Target, HIT domain-containing protein: MEYNKLKIKVFDNWDLFLHENQYPFLGRSYAWARREDARTALDMSRSERDELFEEVIPKWESAIKKLFSNDLSNICSLGNTTTHLHWHLIPRYNNPRSFFGIDFADPNPKGNYSPYPKKDLDESLLFDIRDRINELLS

Starting nanobody, numbered sequentially along the chain: QVQLQESGGGLVQPGGSLRLSCAASGTKLSDYITGWYRQAPGKERELVASISSRGRIIYAESVEGRFTISRDNVKNTLYLQMNSLKPEDTAMYYCRDKTYDSWGQGTQVTVSS

Predicted starting complex, target first:
Amino acid sequence: MEYNKLKIKVFDNWDLFLHENQYPFLGRSYAWARREDARTALDMSRSERDELFEEVIPKWESAIKKLFSNDLSNICSLGNTTTHLHWHLIPRYNNPRSFFGIDFADPNPKGNYSPYPKKDLDESLLFDIRDRINELLS
Amino acid sequence: QVQLQESGGGLVQPGGSLRLSCAASGTKLSDYITGWYRQAPGKERELVASISSRGRIIYAESVEGRFTISRDNVKNTLYLQMNSLKPEDTAMYYCRDKTYDSWGQGTQVTVSS
Repeated sequence: MEYNKLKIKVFDNWDLFLHENQYPFLGRSYAWARREDARTALDMSRSERDELFEEVIPKWESAIKKLFSNDLSNICSLGNTTTHLHWHLIPRYNNPRSFFGIDFADPNPKGNYSPYPKKDLDESLLFDIRDRINELLS
Repeated sequence: QVQLQESGGGLVQPGGSLRLSCAASGTKLSDYITGWYRQAPGKERELVASISSRGRIIYAESVEGRFTISRDNVKNTLYLQMNSLKPEDTAMYYCRDKTYDSWGQGTQVTVSS
């Protein structure tokens, strides 16, 4: 799948994407730094930091809470596999959520999100989730 | 670069109809959420109708049943069929791509006797 097709919304400093691996964390997303040489959270500009934490993440979290009633969000920048600066936005669930007949069950709600079982989902479902999130962004 | 161009506005009497068009380039309208917004003098822009990549449609309550949004994927054009027009529908109408937050220049709709 082309990553551009899962783009939820473009901001000044960040592209917000739906993560293609939605199972089991319904609404799982990431914010991708638009600055081509961005690598580490520690070298973010003030504009990047302010937009991320004052606009991108709060709007995303509000949309996810409204759509799926997540219990918590894990917000992290790791970078071990993909070195370009990005922030994982991972909704966490104490109890399963059903969406399009699929039960999304967080395997370890009281601990780390990884490891988790994986399930490939149809593109049409991913596009529907992407669009529902976008509808709730202004 | 996404470019959006509205057309089809004009002066119409109450109860009349208009069809707005939005021609798009630099993006495929079928890939993302696109829609129509309007702004009356002294008011904020408000959603009129939107259509998702999979065809899911949302209407403002004030226009539901009177307006119909549609998309022609071959022509890459978004439409708004406006029936039973009222004076309160008078506004500048804009086409928007919600992913890239791109707006057209707008087309004026005026409903007056």

All structures and binding outcomes described here were predicted by computation rather than measured.

## Mutant 1: Y32R

With Y32R introduced in CDR1, the predicted affinity of the binder for the target held about steady. Y32 had hydrogen-bonded to the backbone of target N4, and arginine kept that bond. It also placed a positive charge near target R130, at no evident net cost. The starting design remained the parent sequence.

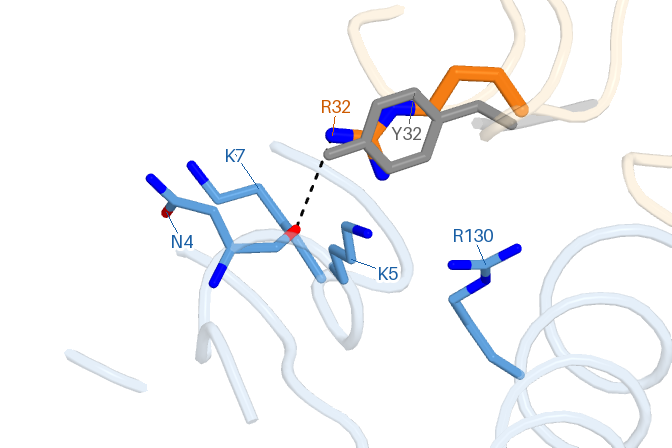
Y32R near target N4, K5, K7 and R130, with the old side chain in gray, the new one in orange and target residues in blue. The close-ups each come from a single predicted structure, whose polar contacts are dashed; the text follows the consensus of the predictions, so the two can differ.

## Mutant 2: S53N

Relative to the parent sequence, S53N in CDR2 was predicted to bind far worse. S53 had hydrogen-bonded to target R130 and D131, with its backbone also bonding to D131. The mutant could not be placed reliably on the target, so there were no new contacts to explain the loss. Serine was kept.

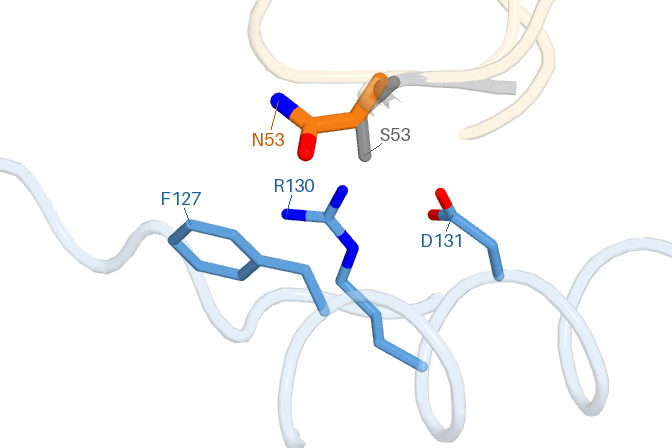
S53N with target F127, R130 and D131.

## Mutant 3: D31S

The computed verdict on D31S in CDR1 was essentially unchanged binding. D31 had bonded to target R130 through its backbone, and serine did the same, probably because such a bond depends little on the side chain. Elsewhere, binder R54 lost contact with target S124. The substitution was not carried forward.

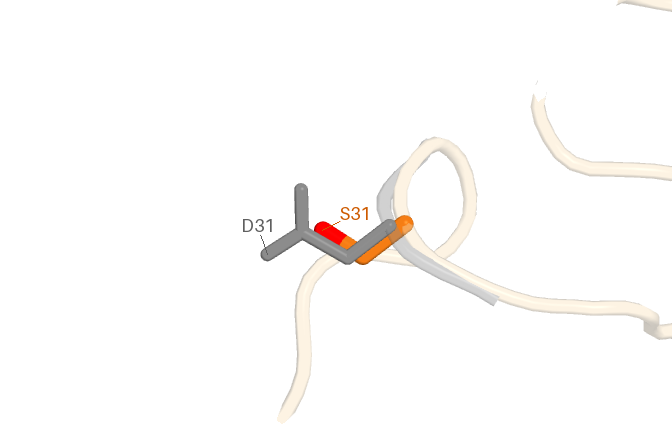
D31S, with no target residue close enough to be drawn.

## Mutant 4: K98G and T99V

With K98G and T99V in CDR3, the binder was expected to bind far less tightly. K98 had hydrogen-bonded to the backbone of target N134, E135 and L137, while T99 lay against target K7 and paired backbone to backbone with V10. No dependable bound structure emerged for the mutant. Glycine removes a side chain and valine replaces a hydroxyl with a methyl, but their effects could not be separated here. Both were dropped.

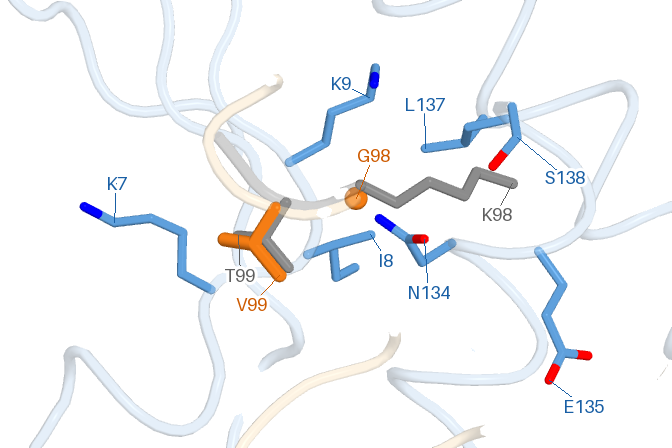
K98G and T99V with target K7, I8, K9, N134, E135, L137 and S138.

## Mutant 5: R56K

With R56K introduced in CDR2, the modelled affinity stayed about level. R56 had formed a salt bridge with target E135 while resting against the like-charged target R132. Lysine only grazed E135, and binder S52, S53 and I58 lost contacts too, although binder T99 gained a hold on target I8. These changes may have offset one another. The parent sequence was retained.

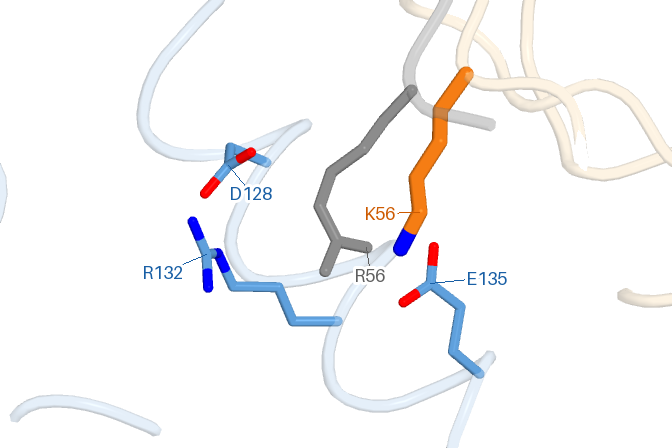
R56K with target D128, R132 and E135.

## Mutant 6: K98T

Compared with the parent sequence, K98T in CDR3 was predicted to bind worse. Threonine preserved the bonds from the binder backbone to target K9 and N134, and its side chain bonded to N134. However, lysine's bonds to the backbone of target N134, E135 and L137 disappeared. A long, positive side chain probably suits the carbonyls exposed at the end of this target helix, and K98 was kept.

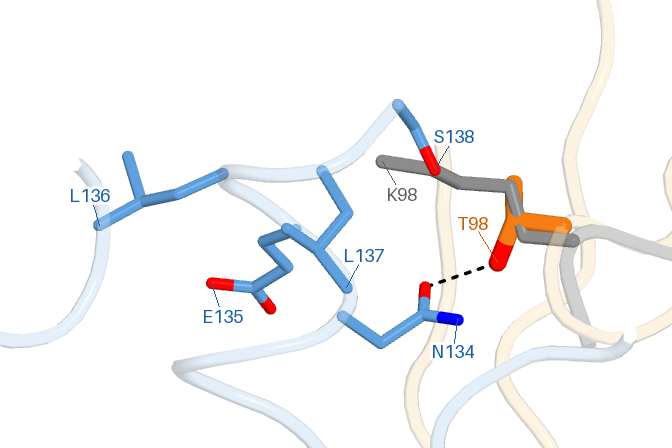
K98T with target N134, E135, L136, L137 and S138.

## Mutant 7: S52E

For S52E in CDR2, the computed verdict was reduced binding. The small serine had sat against target D131, whereas glutamate brought a negative charge close to both D131 and E135. Binder S53 also lost its backbone bond to D131. Repulsion from this acidic face of the helix was the likely cause, and the substitution was discarded.

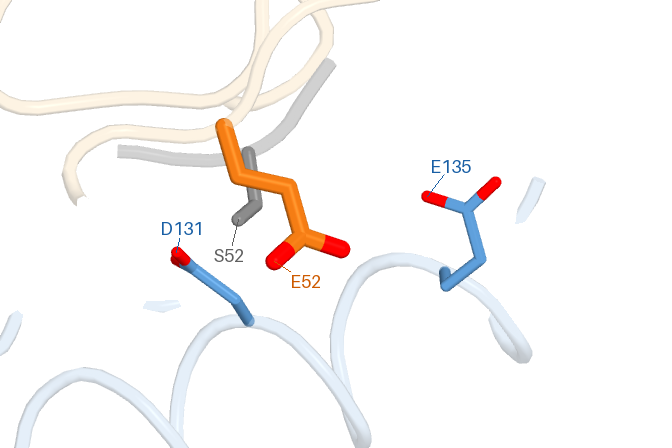
S52E with target D131 and E135.

## Mutant 8: Y32F and I33N

With Y32F and I33N in CDR1, the binder was expected to bind more tightly. Lacking the hydroxyl, F32 gave up the bond to the backbone of target N4 and lay against target K5 and R130. I33 had only packed against target D131, N134 and E135, whereas N33 stayed against D131 and N134 and added hydrogen bonds to N134 and the D131 backbone. Binder K98 lost its bond to target L137.

An amide plausibly suits this polar surface better than a hydrocarbon, but neither substitution was tested alone. Both entered the parent sequence.

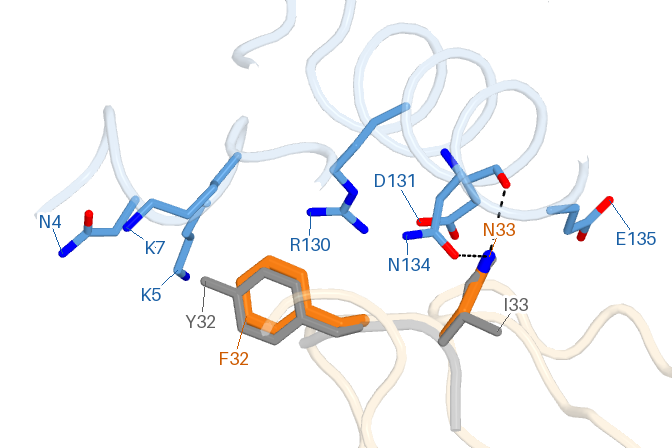
Y32F and I33N with target N4, K5, K7, R130, D131, N134 and E135.

## Mutant 9: S53N

With S53N introduced into the new parent sequence, the predicted affinity fell. Asparagine kept a hydrogen bond to target R130 but lost serine's side-chain and backbone bonds to D131, suggesting a poorer fit against the helix. Binder F32 also lost contact with target K5, while binder K98 regained its bond to target L137. S53 stayed.

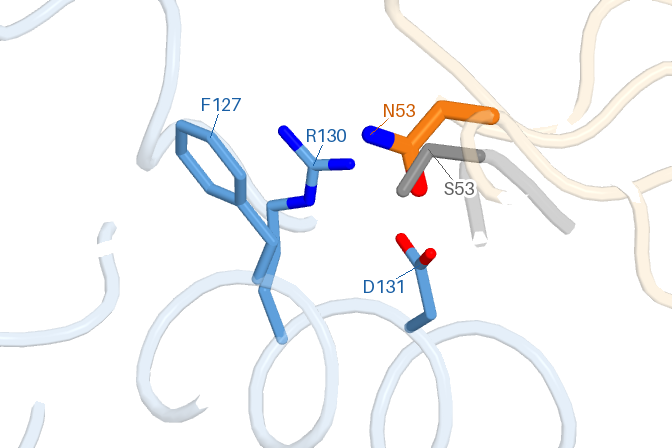
S53N beside target F127, R130 and D131.

## Mutant 10: L29V

Relative to the parent sequence, L29V in CDR1 was predicted to bind better. Neither leucine nor valine made lasting contact with the target. Elsewhere, binder D31 gained a salt bridge with target K5, and binder T99 settled against target I8 and bonded to its backbone. The smaller, branched side chain may have shifted how the loops sat, though the contacts did not show how. V29 was carried forward.

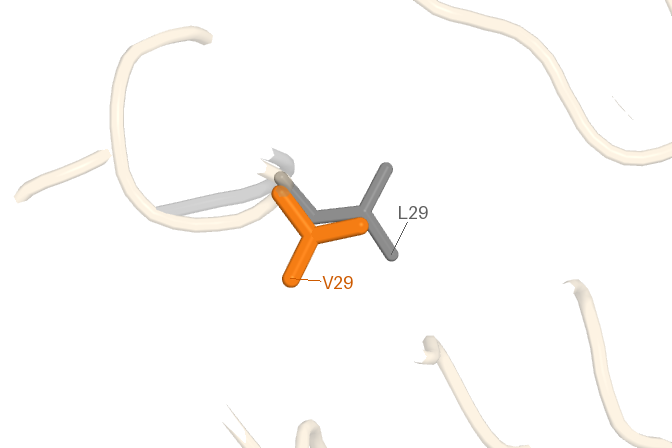
L29V, with no target residue near enough to be shown.

## Mutant 11: S53N

On the parent sequence carrying V29, the computed verdict on S53N was greatly reduced binding. Serine had still been hydrogen-bonded to target R130 and D131. The mutant's position on the target was too uncertain to show what asparagine did in its place, and it was set aside.

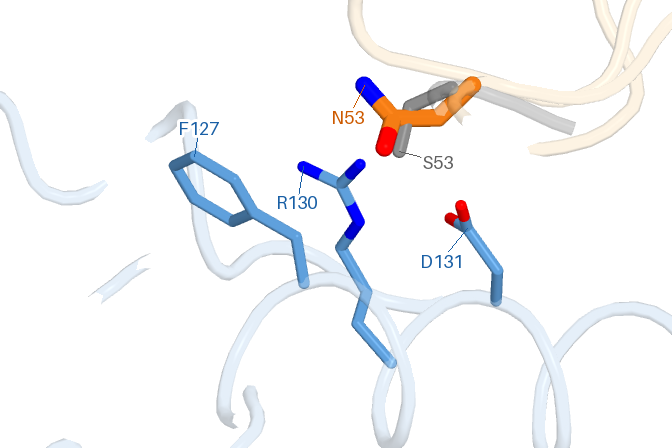
S53N shown with target F127, R130 and D131.

## Mutant 12: T99Q

With T99Q in CDR3, the binder was expected to bind much less tightly. T99 had fitted against target K7 and I8 and bonded to the I8 backbone. Glutamine kept the backbone pairing with target V10, but lost that packing and bonded to the K7 backbone instead. The salt bridge from binder D31 to target K5 also went. A short, branched side chain probably fits this strand edge better, and T99 was retained.

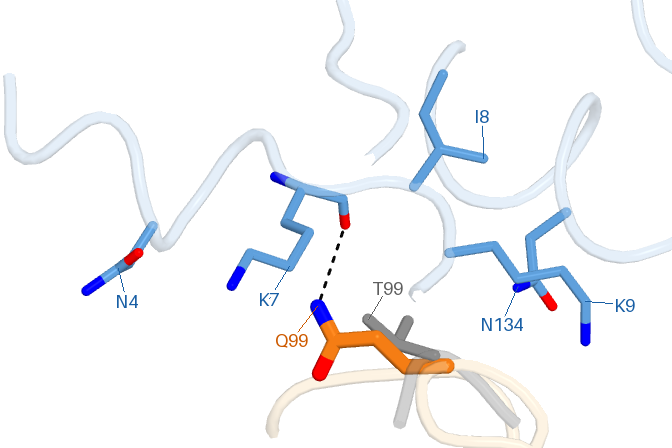
T99Q with target N4, K7, I8, K9 and N134.

## Mutant 13: R56Y

With R56Y introduced in CDR2, the modelled affinity fell sharply. Arginine's salt bridge to target E135 vanished, and tyrosine found no stable partner. Binder D31, N33 and S52 lost contacts as well. Because lysine had been tolerated earlier without that salt bridge, the cause was more likely the loss of positive charge near an acidic patch, or the rigid ring itself. R56 was kept.

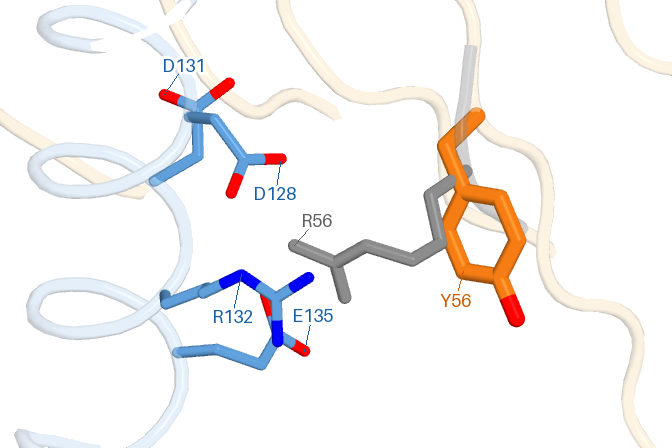
R56Y with target D128, D131, R132 and E135.

## Mutant 14: R54F

Against the parent sequence, R54F in CDR2 was predicted to bind worse. R54 had rested on target S124 and D128; phenylalanine kept S124 but exchanged D128 for target F127. Binder K98 also lost contact with target S138. The aromatic contact apparently did not make up for leaving D128 without a polar neighbour at this position. The substitution was dropped.

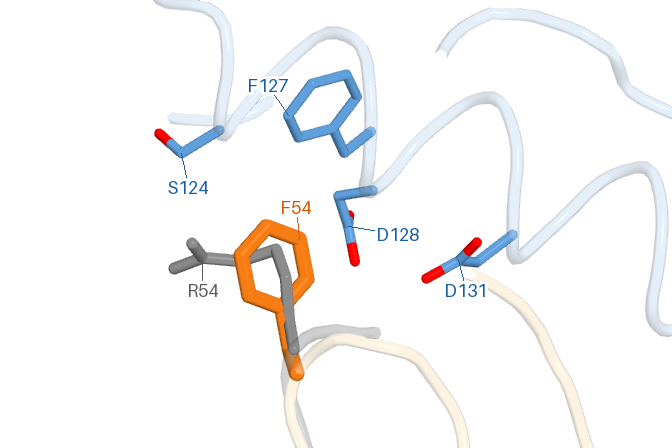
R54F with target S124, F127, D128 and D131.

## Mutant 15: S53H

The computed verdict on S53H in CDR2 was roughly unchanged binding. Histidine lost serine's side-chain bonds to target R130 and D131, but kept the backbone bond to D131 and leaned on target F127. Binder I58 gained contact with target E135. The new packing may have compensated, which suggested that neither small size nor the hydroxyl was essential here. The parent sequence stayed as it was.

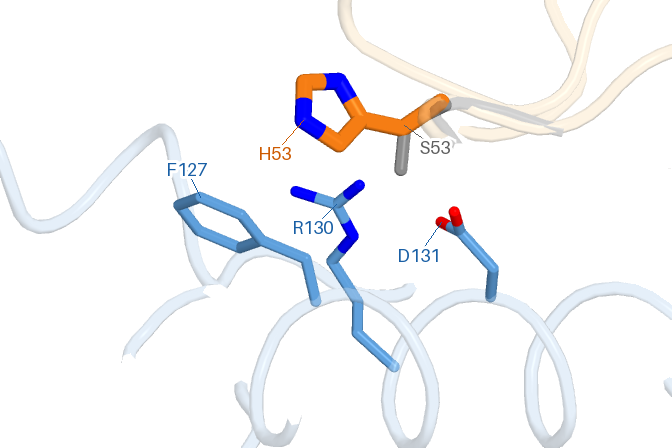
S53H with target F127, R130 and D131.

## Mutant 16: R54N

With R54N in CDR2, the binder was expected to bind more tightly. Where arginine had only lain against target S124 and D128, asparagine hydrogen-bonded to D128. Binder R56 also gained a salt bridge with that aspartate. The shorter polar side chain probably met D128 at a better distance and may have left room for R56. N54 joined the parent sequence.

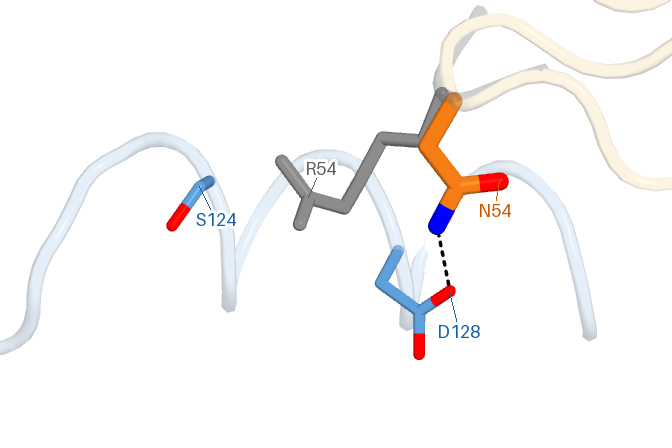
R54N with target S124 and D128.

## Mutant 17: T99Q

With T99Q introduced into the parent sequence carrying N54, the predicted affinity dropped steeply. Glutamine touched target K7, bonded to its backbone and stayed paired with V10, but lost threonine's contacts with I8. Binder R96 and K98 lost bonds to target S138 and L137, respectively, and binder D31 lost its salt bridge. As before, the longer side chain seemed to disturb more than its own site, and it was rejected.

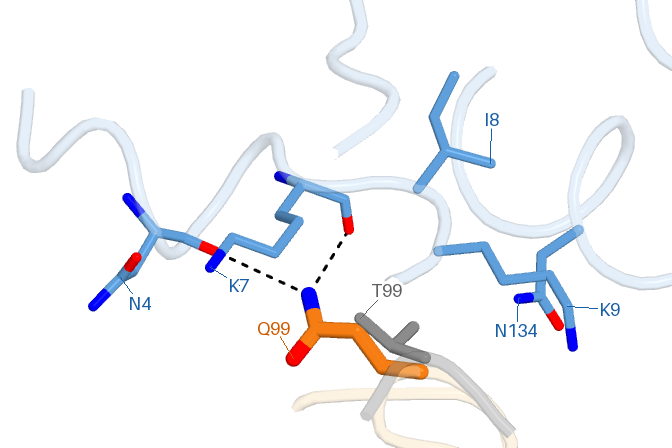
T99Q beside target N4, K7, I8, K9 and N134.

## Mutant 18: S53N

Relative to the same parent sequence, S53N was predicted to bind worse. Asparagine lay against target F127 and kept the backbone bond to D131, but lacked serine's side-chain bonds to R130 and D131. Histidine had made similar contacts without penalty, so these alone did not explain the result. The salt bridge from binder D31 to target K5 was also lost, which may have contributed. Serine was retained.

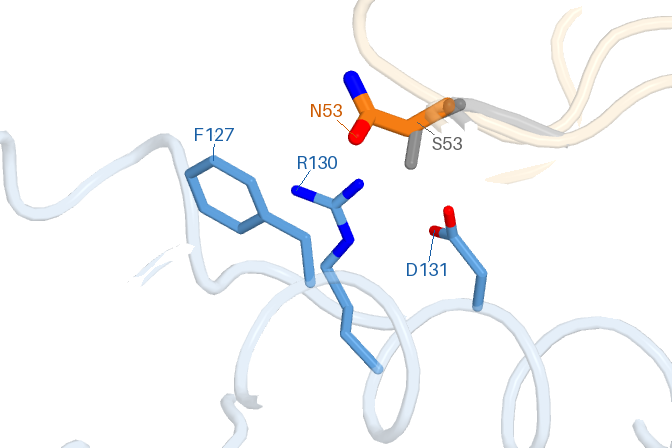
S53N near target F127, R130 and D131.

## The best design and what the target favors

The best design was mutant 16, which carried L29V, Y32F, I33N and R54N. It was predicted to bind far better than the starting nanobody, and its interface was modelled with confidence.

Final sequence: QVQLQESGGGLVQPGGSLRLSCAASGTKVSDFNTGWYRQAPGKERELVASISSNGRIIYAESVEGRFTISRDNVKNTLYLQMNSLKPEDTAMYYCRDKTYDSWGQGTQVTVSS

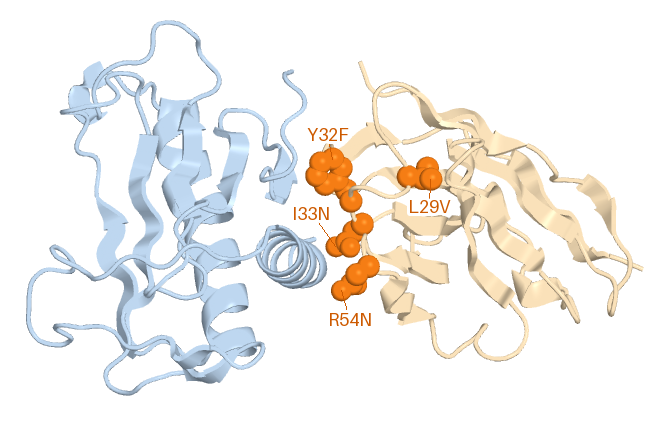
The final complex, with the target in pale blue, the binder in pale orange and the side chains that differ from the start as orange spheres.

The predictions favored a largely polar binder surface along the target helix from F127 to E135. That meant hydrogen-bonding side chains at binder N33, S53 and N54, facing target D128, R130, D131 and N134, with a small neutral residue at binder position 52 and a positive one at 56. Histidine at 53 and lysine at 56 were tolerated without gain.

In CDR3, they favored the long, positive K98 at the end of that helix and the compact T99 along the target strand from I8 to V10, with binder Y100 against the target's N-terminus and binder D101 paired with target K9. In CDR1, they favored F32 and N33 as a pair, and V29 away from direct contact, with binder D31 reaching target K5.

The binder changes they argued against were a negative charge at 52, asparagine at 53, phenylalanine at 54, tyrosine at 56, a shortened side chain at 98 and glutamine at 99.